Mutating a nanobody against a DUF2288 domain protein

The target was a DUF2288 domain-containing protein from Pseudomonadota: MSVDTAGLKGKESMEEEKAKILGETAQIPWKDLQPWFAKGAVVNVSPELNLVDVAYALSIDDKERFERWTDENTVGAVTDAQALEWFDSNASLWAVVVRPWILVQVPAVE

The starting binder was a 114-residue nanobody, numbered here sequentially along its chain: QVQLVESGGGLVQVGGSLRLSCVVSGSISGIGAIGWYRQAPGKRREMVADIIGGSLTNYAGSVKGRFTISRDNAKKTSYLQMNNVKPEDTGVYYCRLDDDDDYWGQGTQVTVSS

Predicted structure:
Amino acid sequence: MSVDTAGLKGKESMEEEKAKILGETAQIPWKDLQPWFAKGAVVNVSPELNLVDVAYALSIDDKERFERWTDENTVGAVTDAQALEWFDSNASLWAVVVRPWILVQVPAVE
Amino acid sequence: QVQLVESGGGLVQVGGSLRLSCVVSGSISGIGAIGWYRQAPGKRREMVADIIGGSLTNYAGSVKGRFTISRDNAKKTSYLQMNNVKPEDTGVYYCRLDDDDDYWGQGTQVTVSS
Repeated sequence: MSVDTAGLKGKESMEEEKAKILGETAQIPWKDLQPWFAKGAVVNVSPELNLVDVAYALSIDDKERFERWTDENTVGAVTDAQALEWFDSNASLWAVVVRPWILVQVPAVE
Repeated sequence: QVQLVESGGGLVQVGGSLRLSCVVSGSISGIGAIGWYRQAPGKRREMVADIIGGSLTNYAGSVKGRFTISRDNAKKTSYLQMNNVKPEDTGVYYCRLDDDDDYWGQGTQVTVSS
């Protein structure tokens, strides 16, 4: 009986990459992202999802997971209405760069 | 009318450290990303690191853990701290300001020798 070391290696590499993504995740004022919003580079991630998991999936080009999230409207481009609301409220968002995209997520309300 | 001036380049031994600076002068119209790019002879210019606002950083995989980008918005200056340098880090390092317009500095040479 042997352990599947390929599966264990894959999980360790995934966890290492997620730790990297977490370390690059920061809160940033929405106003600082306006130029990238204007270029269509900002992607909103629903609070229902784990931002690091979504960023990881994007980083490995997991098209099936992204198609599902897009179909569910849990991941998508920031709308003009969202952008205006965030601008007017001086929102700060969680953000992480996964080139060429910036993924953002509204922090949990307490 | 925006100018970017890099400094701090030079000769450094493998495993050593250098700190590059980029000073932005002139009027800028918004909050932009400041980035560092490099170009080795015969290769395309590649991203090394960038910083959006004061906190949102991104690094090329080849420099992560060794290089650190920062910015001092009051001084209009970005820094690239290069630690544990390797021969493949040799090249001309350019500062870029991605604002309403795209601005580049003249470059500063970094040469890693053993």

The site on the target combined strands bearing Gln27, Ile28, Ala95, Val97 and Ile102, helices bearing Lys20, Glu24, Asp32, Gln34, Pro35, Trp36 and Lys39, and a loop bearing Arg99. The starting nanobody laid CDR2 against the strands and reached the helices with CDR1, CDR3 and part of its framework. All structures and binding outcomes here were computed, and none was measured in the lab.

1. The first candidate carried I52F in CDR2, where isoleucine rested against the target's Ile28 and Trp36. Relative to the starting design, the mutation greatly reduced predicted binding. The variant could not be placed reliably on the target, so its contacts are unknown; the larger, rigid ring may have been hard to accommodate in this background.

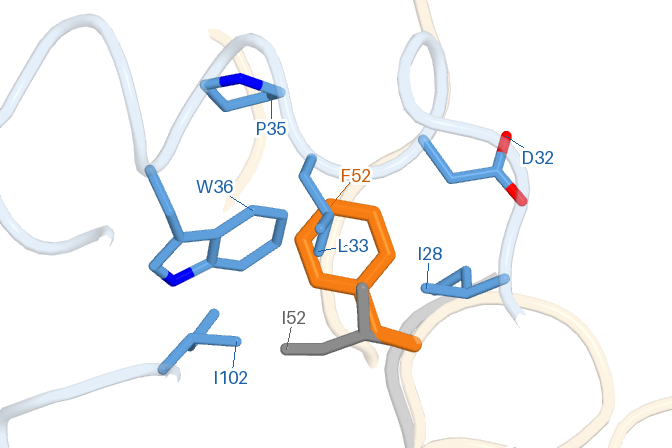
I52F, with the variant laid onto the earlier pose, near target Ile28, Trp36 and Ile102; the old side chain is gray, the new one orange and the target's residues blue. Only one of the repeated predictions is pictured each time, with dashes for its possible hydrogen bonds; the discussion ignores those that don't recur across predictions.

2. D98A replaced a CDR3 aspartate that formed a salt bridge with the target's Lys39. Its predicted effect on binding, judged against the running best, was a reduction. No dependable pose emerged, but alanine cannot pair with lysine, and the missing salt bridge was the likely cause.

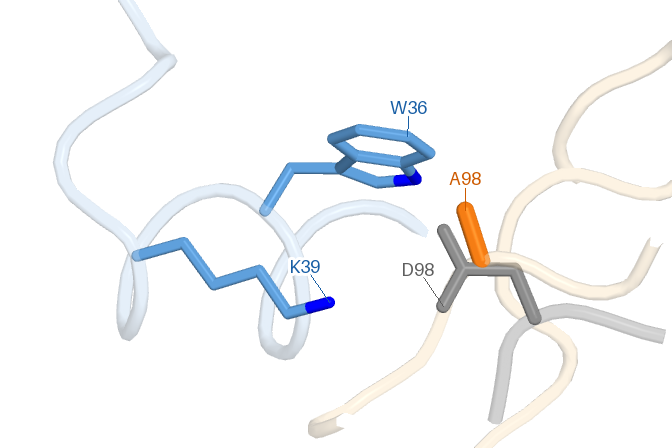
D98A beside target Trp36 and Lys39.

3. G53P and L56M came together in CDR2. Gly53 only grazed the target's Ile28 and Asp32, while Leu56 sat among its Ile28, Ala95 and Val97. The pair seemed, in the prediction, strongly unfavorable to binding, and the binder's position became uncertain. Proline may have constrained the loop, or methionine may have fitted the hydrophobic patch less well; the two effects could not be separated.

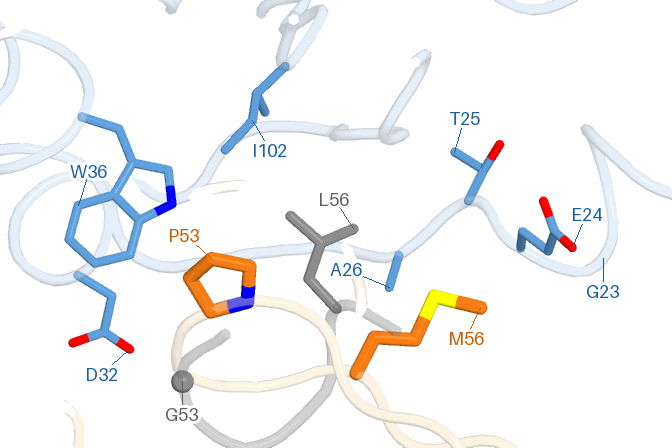
G53P and L56M, with target residues including Glu24, Ala26, Asp32 and Trp36.

4. D99N changed a CDR3 aspartate that had no steady contact with the target. In the model, it left the nanobody better at binding, and this candidate became the running best. Asn99 made no steady contact either, so the contacts did not explain the gain. Removing one charge from a run of aspartates may have eased repulsion within the loop.

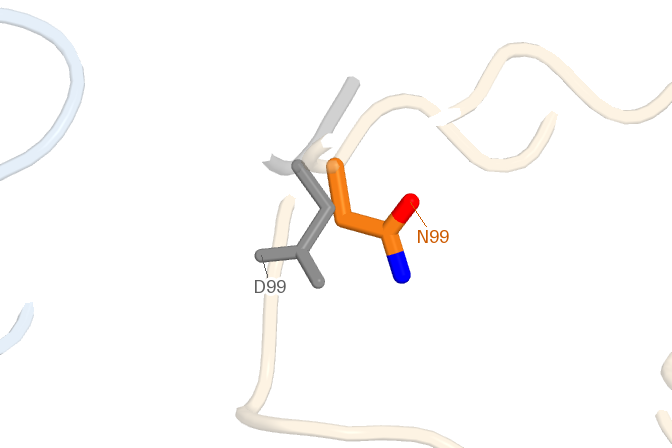
D99N, with no target residue close enough to be drawn.

5. I52F returned, now alongside Asn99, again replacing the isoleucine that lay against the target's Ile28 and Trp36. According to the model, it sharply decreased binding. The pose was once more unresolved, so neutralizing binder position 99 was apparently not enough to accommodate the ring.

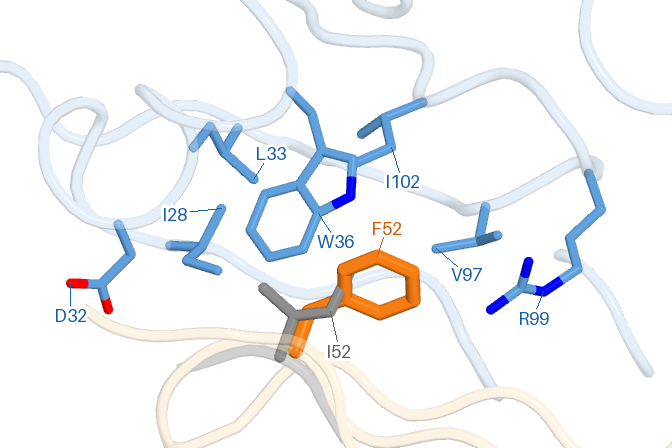
I52F among target residues including Ile28, Trp36, Val97 and Ile102.

6. N58R altered a CDR2 asparagine that touched the target's Val97 and hydrogen-bonded to its Arg99. It yielded a binder predicted to grip much less firmly than the running best. There was no trustworthy pose to inspect, but a long cationic side chain would plausibly both lose that hydrogen bond and repel Arg99.

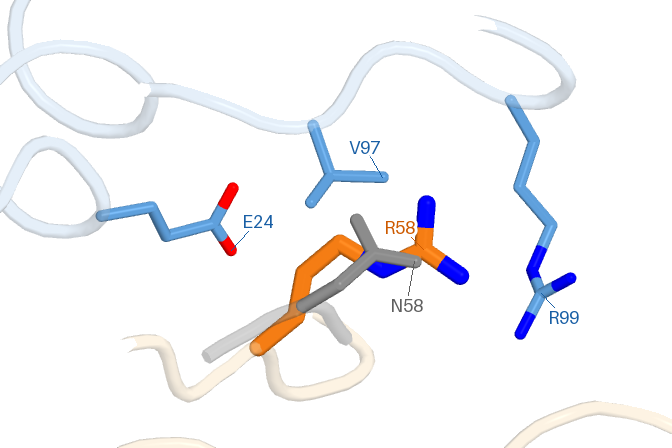
N58R near target Glu24, Val97 and Arg99.

7. L56R replaced the CDR2 leucine nestled against the target's Ile28, Ala95 and Val97. The result was a steep fall in predicted binding, with no well-defined placement. Burying a charge against nonpolar side chains is costly, and arginine was probably also too long for the space.

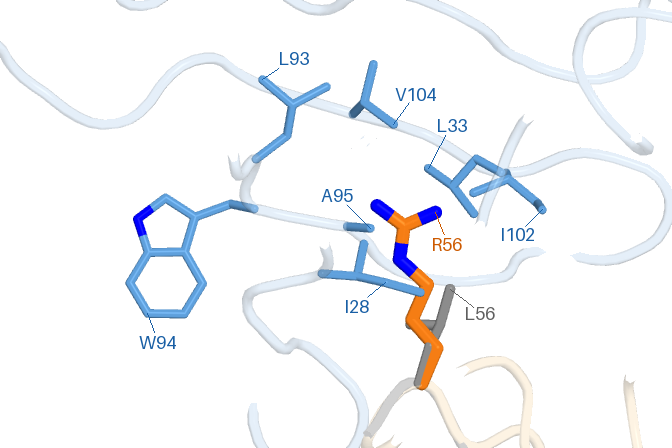
L56R, with the variant laid onto the earlier pose, near target residues including Ile28, Ala95 and Ile102.

8. The next candidate combined I52F with D100Y. Ile52 contacted the target's Ile28 and Trp36, whereas Asp100 in CDR3 had no steady partner. The predicted effect was a large improvement, and both mutations entered the running best. Phe52 now lay against the target's Trp36, Val97 and Ile102, Tyr100 covered its Gln34 and Pro35, and the binder's Asp98 gained contact with Trp36. Since I52F had fared badly in the same background without D100Y, the tyrosine may have anchored CDR3 in a pose that suited the phenylalanine. D100Y was never tried alone, so how much it would achieve by itself is unknown.

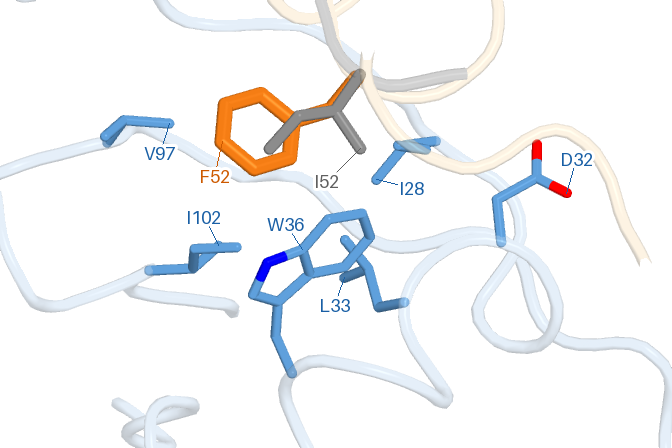
I52F among target residues including Ile28, Trp36, Val97 and Ile102.

9. G54D put a side chain on a CDR2 glycine that made no steady contact with the target. It appeared favorable to predicted binding and was carried forward with Phe52, Asn99 and Tyr100. Asp54 found no steady partner either, leaving the gain unexplained by contacts; an effect on the loop's conformation is one possibility.

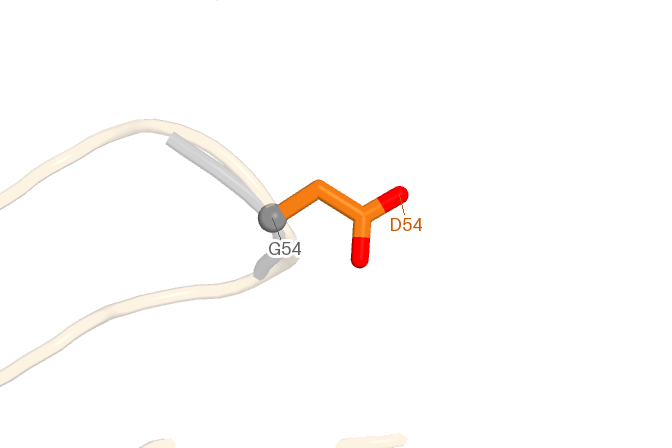
G54D, with no target residue near enough to be drawn.

10. F52M exchanged the ring lying against the target's Trp36, Val97 and Ile102 for a flexible chain. In the model, this left the nanobody worse at binding than the running best. Met52 reached the same residues, so the difference probably lay in the quality of packing, with a flat aromatic face better suited to this patch once Tyr100 was present.

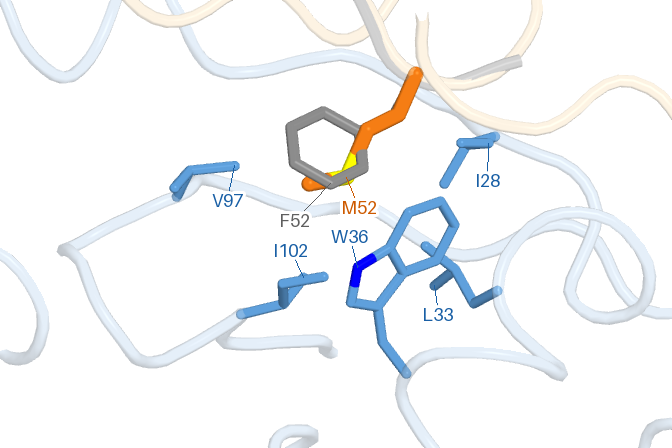
F52M among target Ile28, Leu33, Trp36, Val97 and Ile102.

11. N58F replaced the asparagine that by now hydrogen-bonded to both Glu24 and Arg99 of the target while touching its Val97. According to the model, binding decreased greatly. Phe58 leaned on Val97 and Arg99, but the hydrogen bonds were gone. Taken with N58R, this suggested a need for a compact, neutral side chain able to both donate and accept hydrogen bonds.

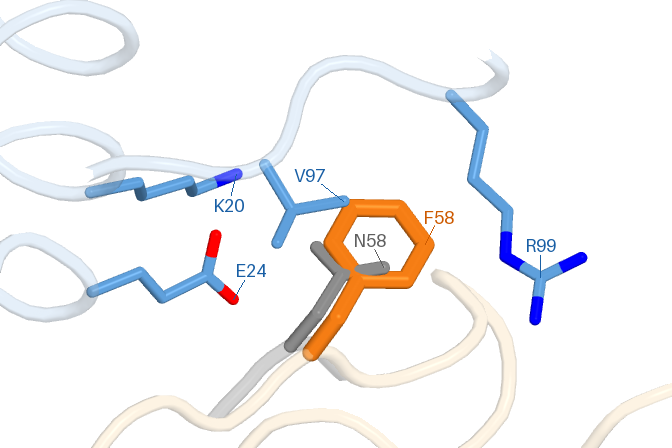
N58F near target Lys20, Glu24, Val97 and Arg99.

12. Y59M in CDR2 was paired with D98H in CDR3. Tyr59 rested on the target's Glu24 and made backbone hydrogen bonds with its Lys20 and Glu24. Asp98 lay against the target's Trp36, hydrogen-bonded to it and formed the salt bridge with Lys39. The resulting binder was predicted to grip far less firmly, and it adopted a different pose. Met59 had no steady contact, while His98 instead touched and hydrogen-bonded to the target's Asp32. Losing the Lys39 pairing would fit the D98A result, but neither mutation could be blamed alone.

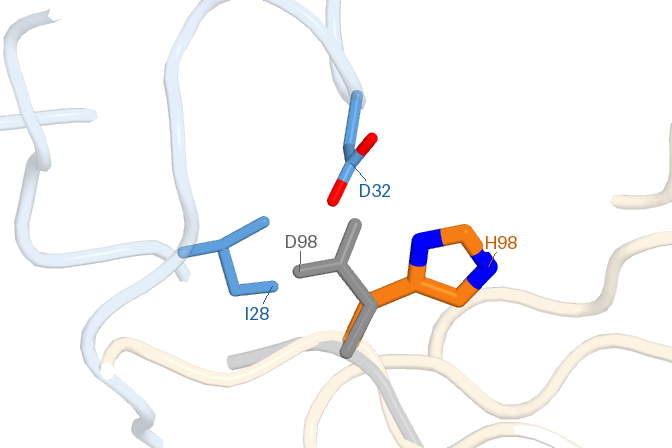
D98H, with the old binder laid onto the new pose, near target Ile28 and Asp32.

13. G32D changed a CDR1 glycine that just brushed the target's Trp36. Relative to the running best, it greatly reduced predicted binding. The new aspartate hardly engaged Trp36, and although the binder's Ile31 and Asn99 picked up the target's Trp36 and Pro35, respectively, CDR2 lost its hydrogen bonds from Ser55 to the Gln27 backbone and from Asn58 to Glu24 and Arg99. The added side chain may have nudged the nanobody out of register.

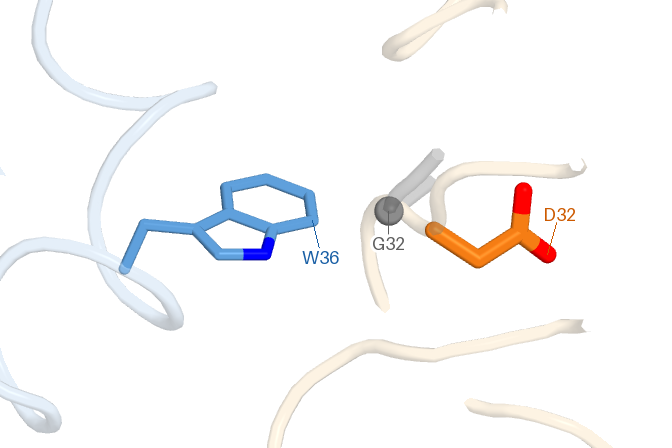
G32D beside target Trp36.

14. S55G and T57I were made together in CDR2. Ser55 hydrogen-bonded to the backbone of the target's Gln27, and Thr57 had only glancing contact with its Glu24. The predicted effect was a large reduction in binding, with no reliable pose. Glycine removes a hydroxyl and loosens the loop, while isoleucine adds nonpolar bulk near an acidic residue; either could have been responsible.

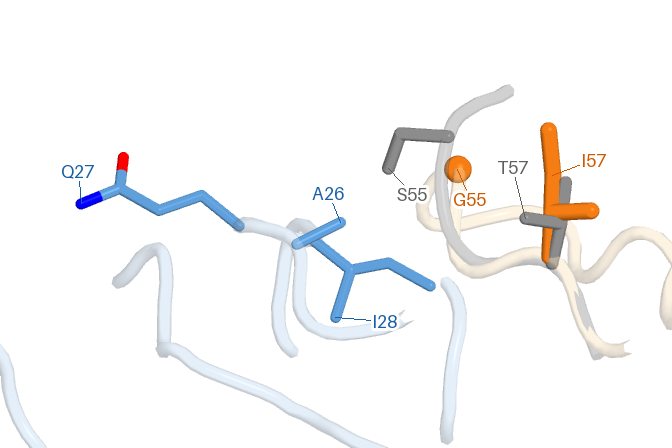
S55G and T57I, with the variant laid onto the earlier pose, near target Ala26, Gln27 and Ile28.

15. G32N placed a neutral amide at the CDR1 glycine bordering the target's Trp36. It appeared unfavorable to predicted binding, though less so than G32D. Asn32 only skimmed Trp36; the binder's Asn99 gained contact with the target's Pro35, but Asp98 no longer nestled against Trp36. Both substitutions at this position disturbed contacts elsewhere, suggesting that a side chain of this size was itself a problem and that charge made it worse.

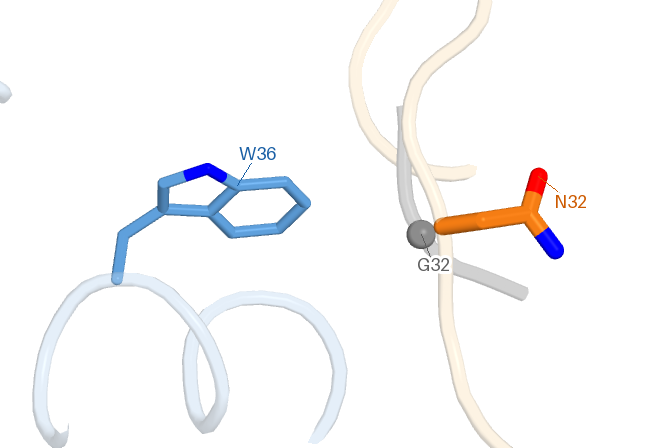
G32N beside target Trp36.

16. L56F put an aromatic ring in place of the leucine contacting the target's Ile28, Ala95 and Val97. In the model, it left the nanobody much worse at binding, and no pose could be assigned with confidence. Hydrophobicity alone was evidently insufficient, and the patch probably favored leucine's size and branched shape.

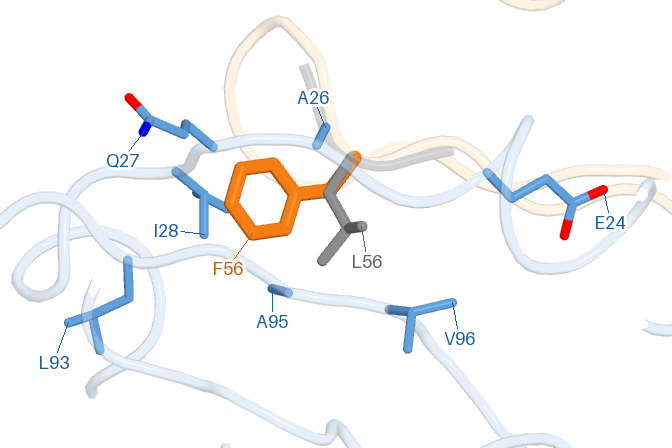
L56F, with the variant laid onto the earlier pose, near target residues including Ala26, Ile28 and Ala95.

The best design overall was candidate 9, carrying I52F, G54D, D99N and D100Y. It had a confidently modelled interface and was predicted to bind far better than the start. Its sequence was: QVQLVESGGGLVQVGGSLRLSCVVSGSISGIGAIGWYRQAPGKRREMVADIFGDSLTNYAGSVKGRFTISRDNAKKTSYLQMNNVKPEDTGVYYCRLDNYDDYWGQGTQVTVSS

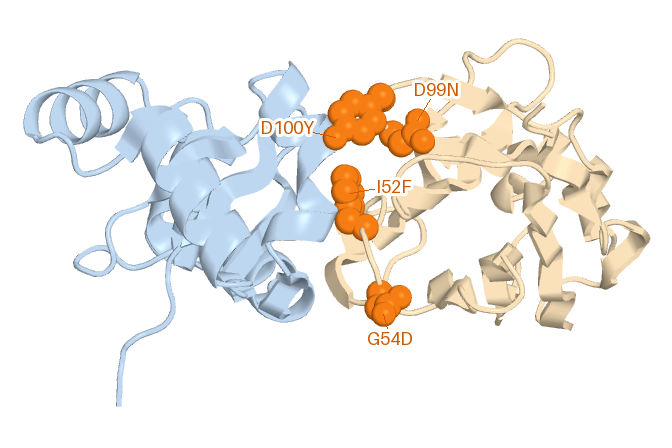
The final complex, with the target pale blue, the binder pale orange and the side chains that differ from the start as orange spheres.

The predictions favored a binder that covered the target's hydrophobic patch with closely fitted CDR2 side chains: leucine at 56 against Ile28, Ala95 and Val97, and phenylalanine at 52 against Trp36, Val97 and Ile102. That phenylalanine was favored only in the company of Tyr100, which lay over the target's Gln34 and Pro35. Around this core, they favored a small amide at binder position 58 for the target's Glu24 and Arg99, and an acid at 98 for its Lys39. Asn99 and Asp54 in the binder also helped, for less clear reasons, although in the final model Asn99 made a backbone hydrogen bond with Lys39.

The binder's Ser55 and Tyr59 supplied further hydrogen bonds but were changed only in pairs, and the salt bridge from its Asp50 to the target's Arg99 went untested, as did the like-charged Arg96 nearby. The predictions argued against arginine or phenylalanine at binder positions 56 and 58, against removing the acid at 98, and against replacing Gly32 with aspartate or asparagine beside the target's Trp36.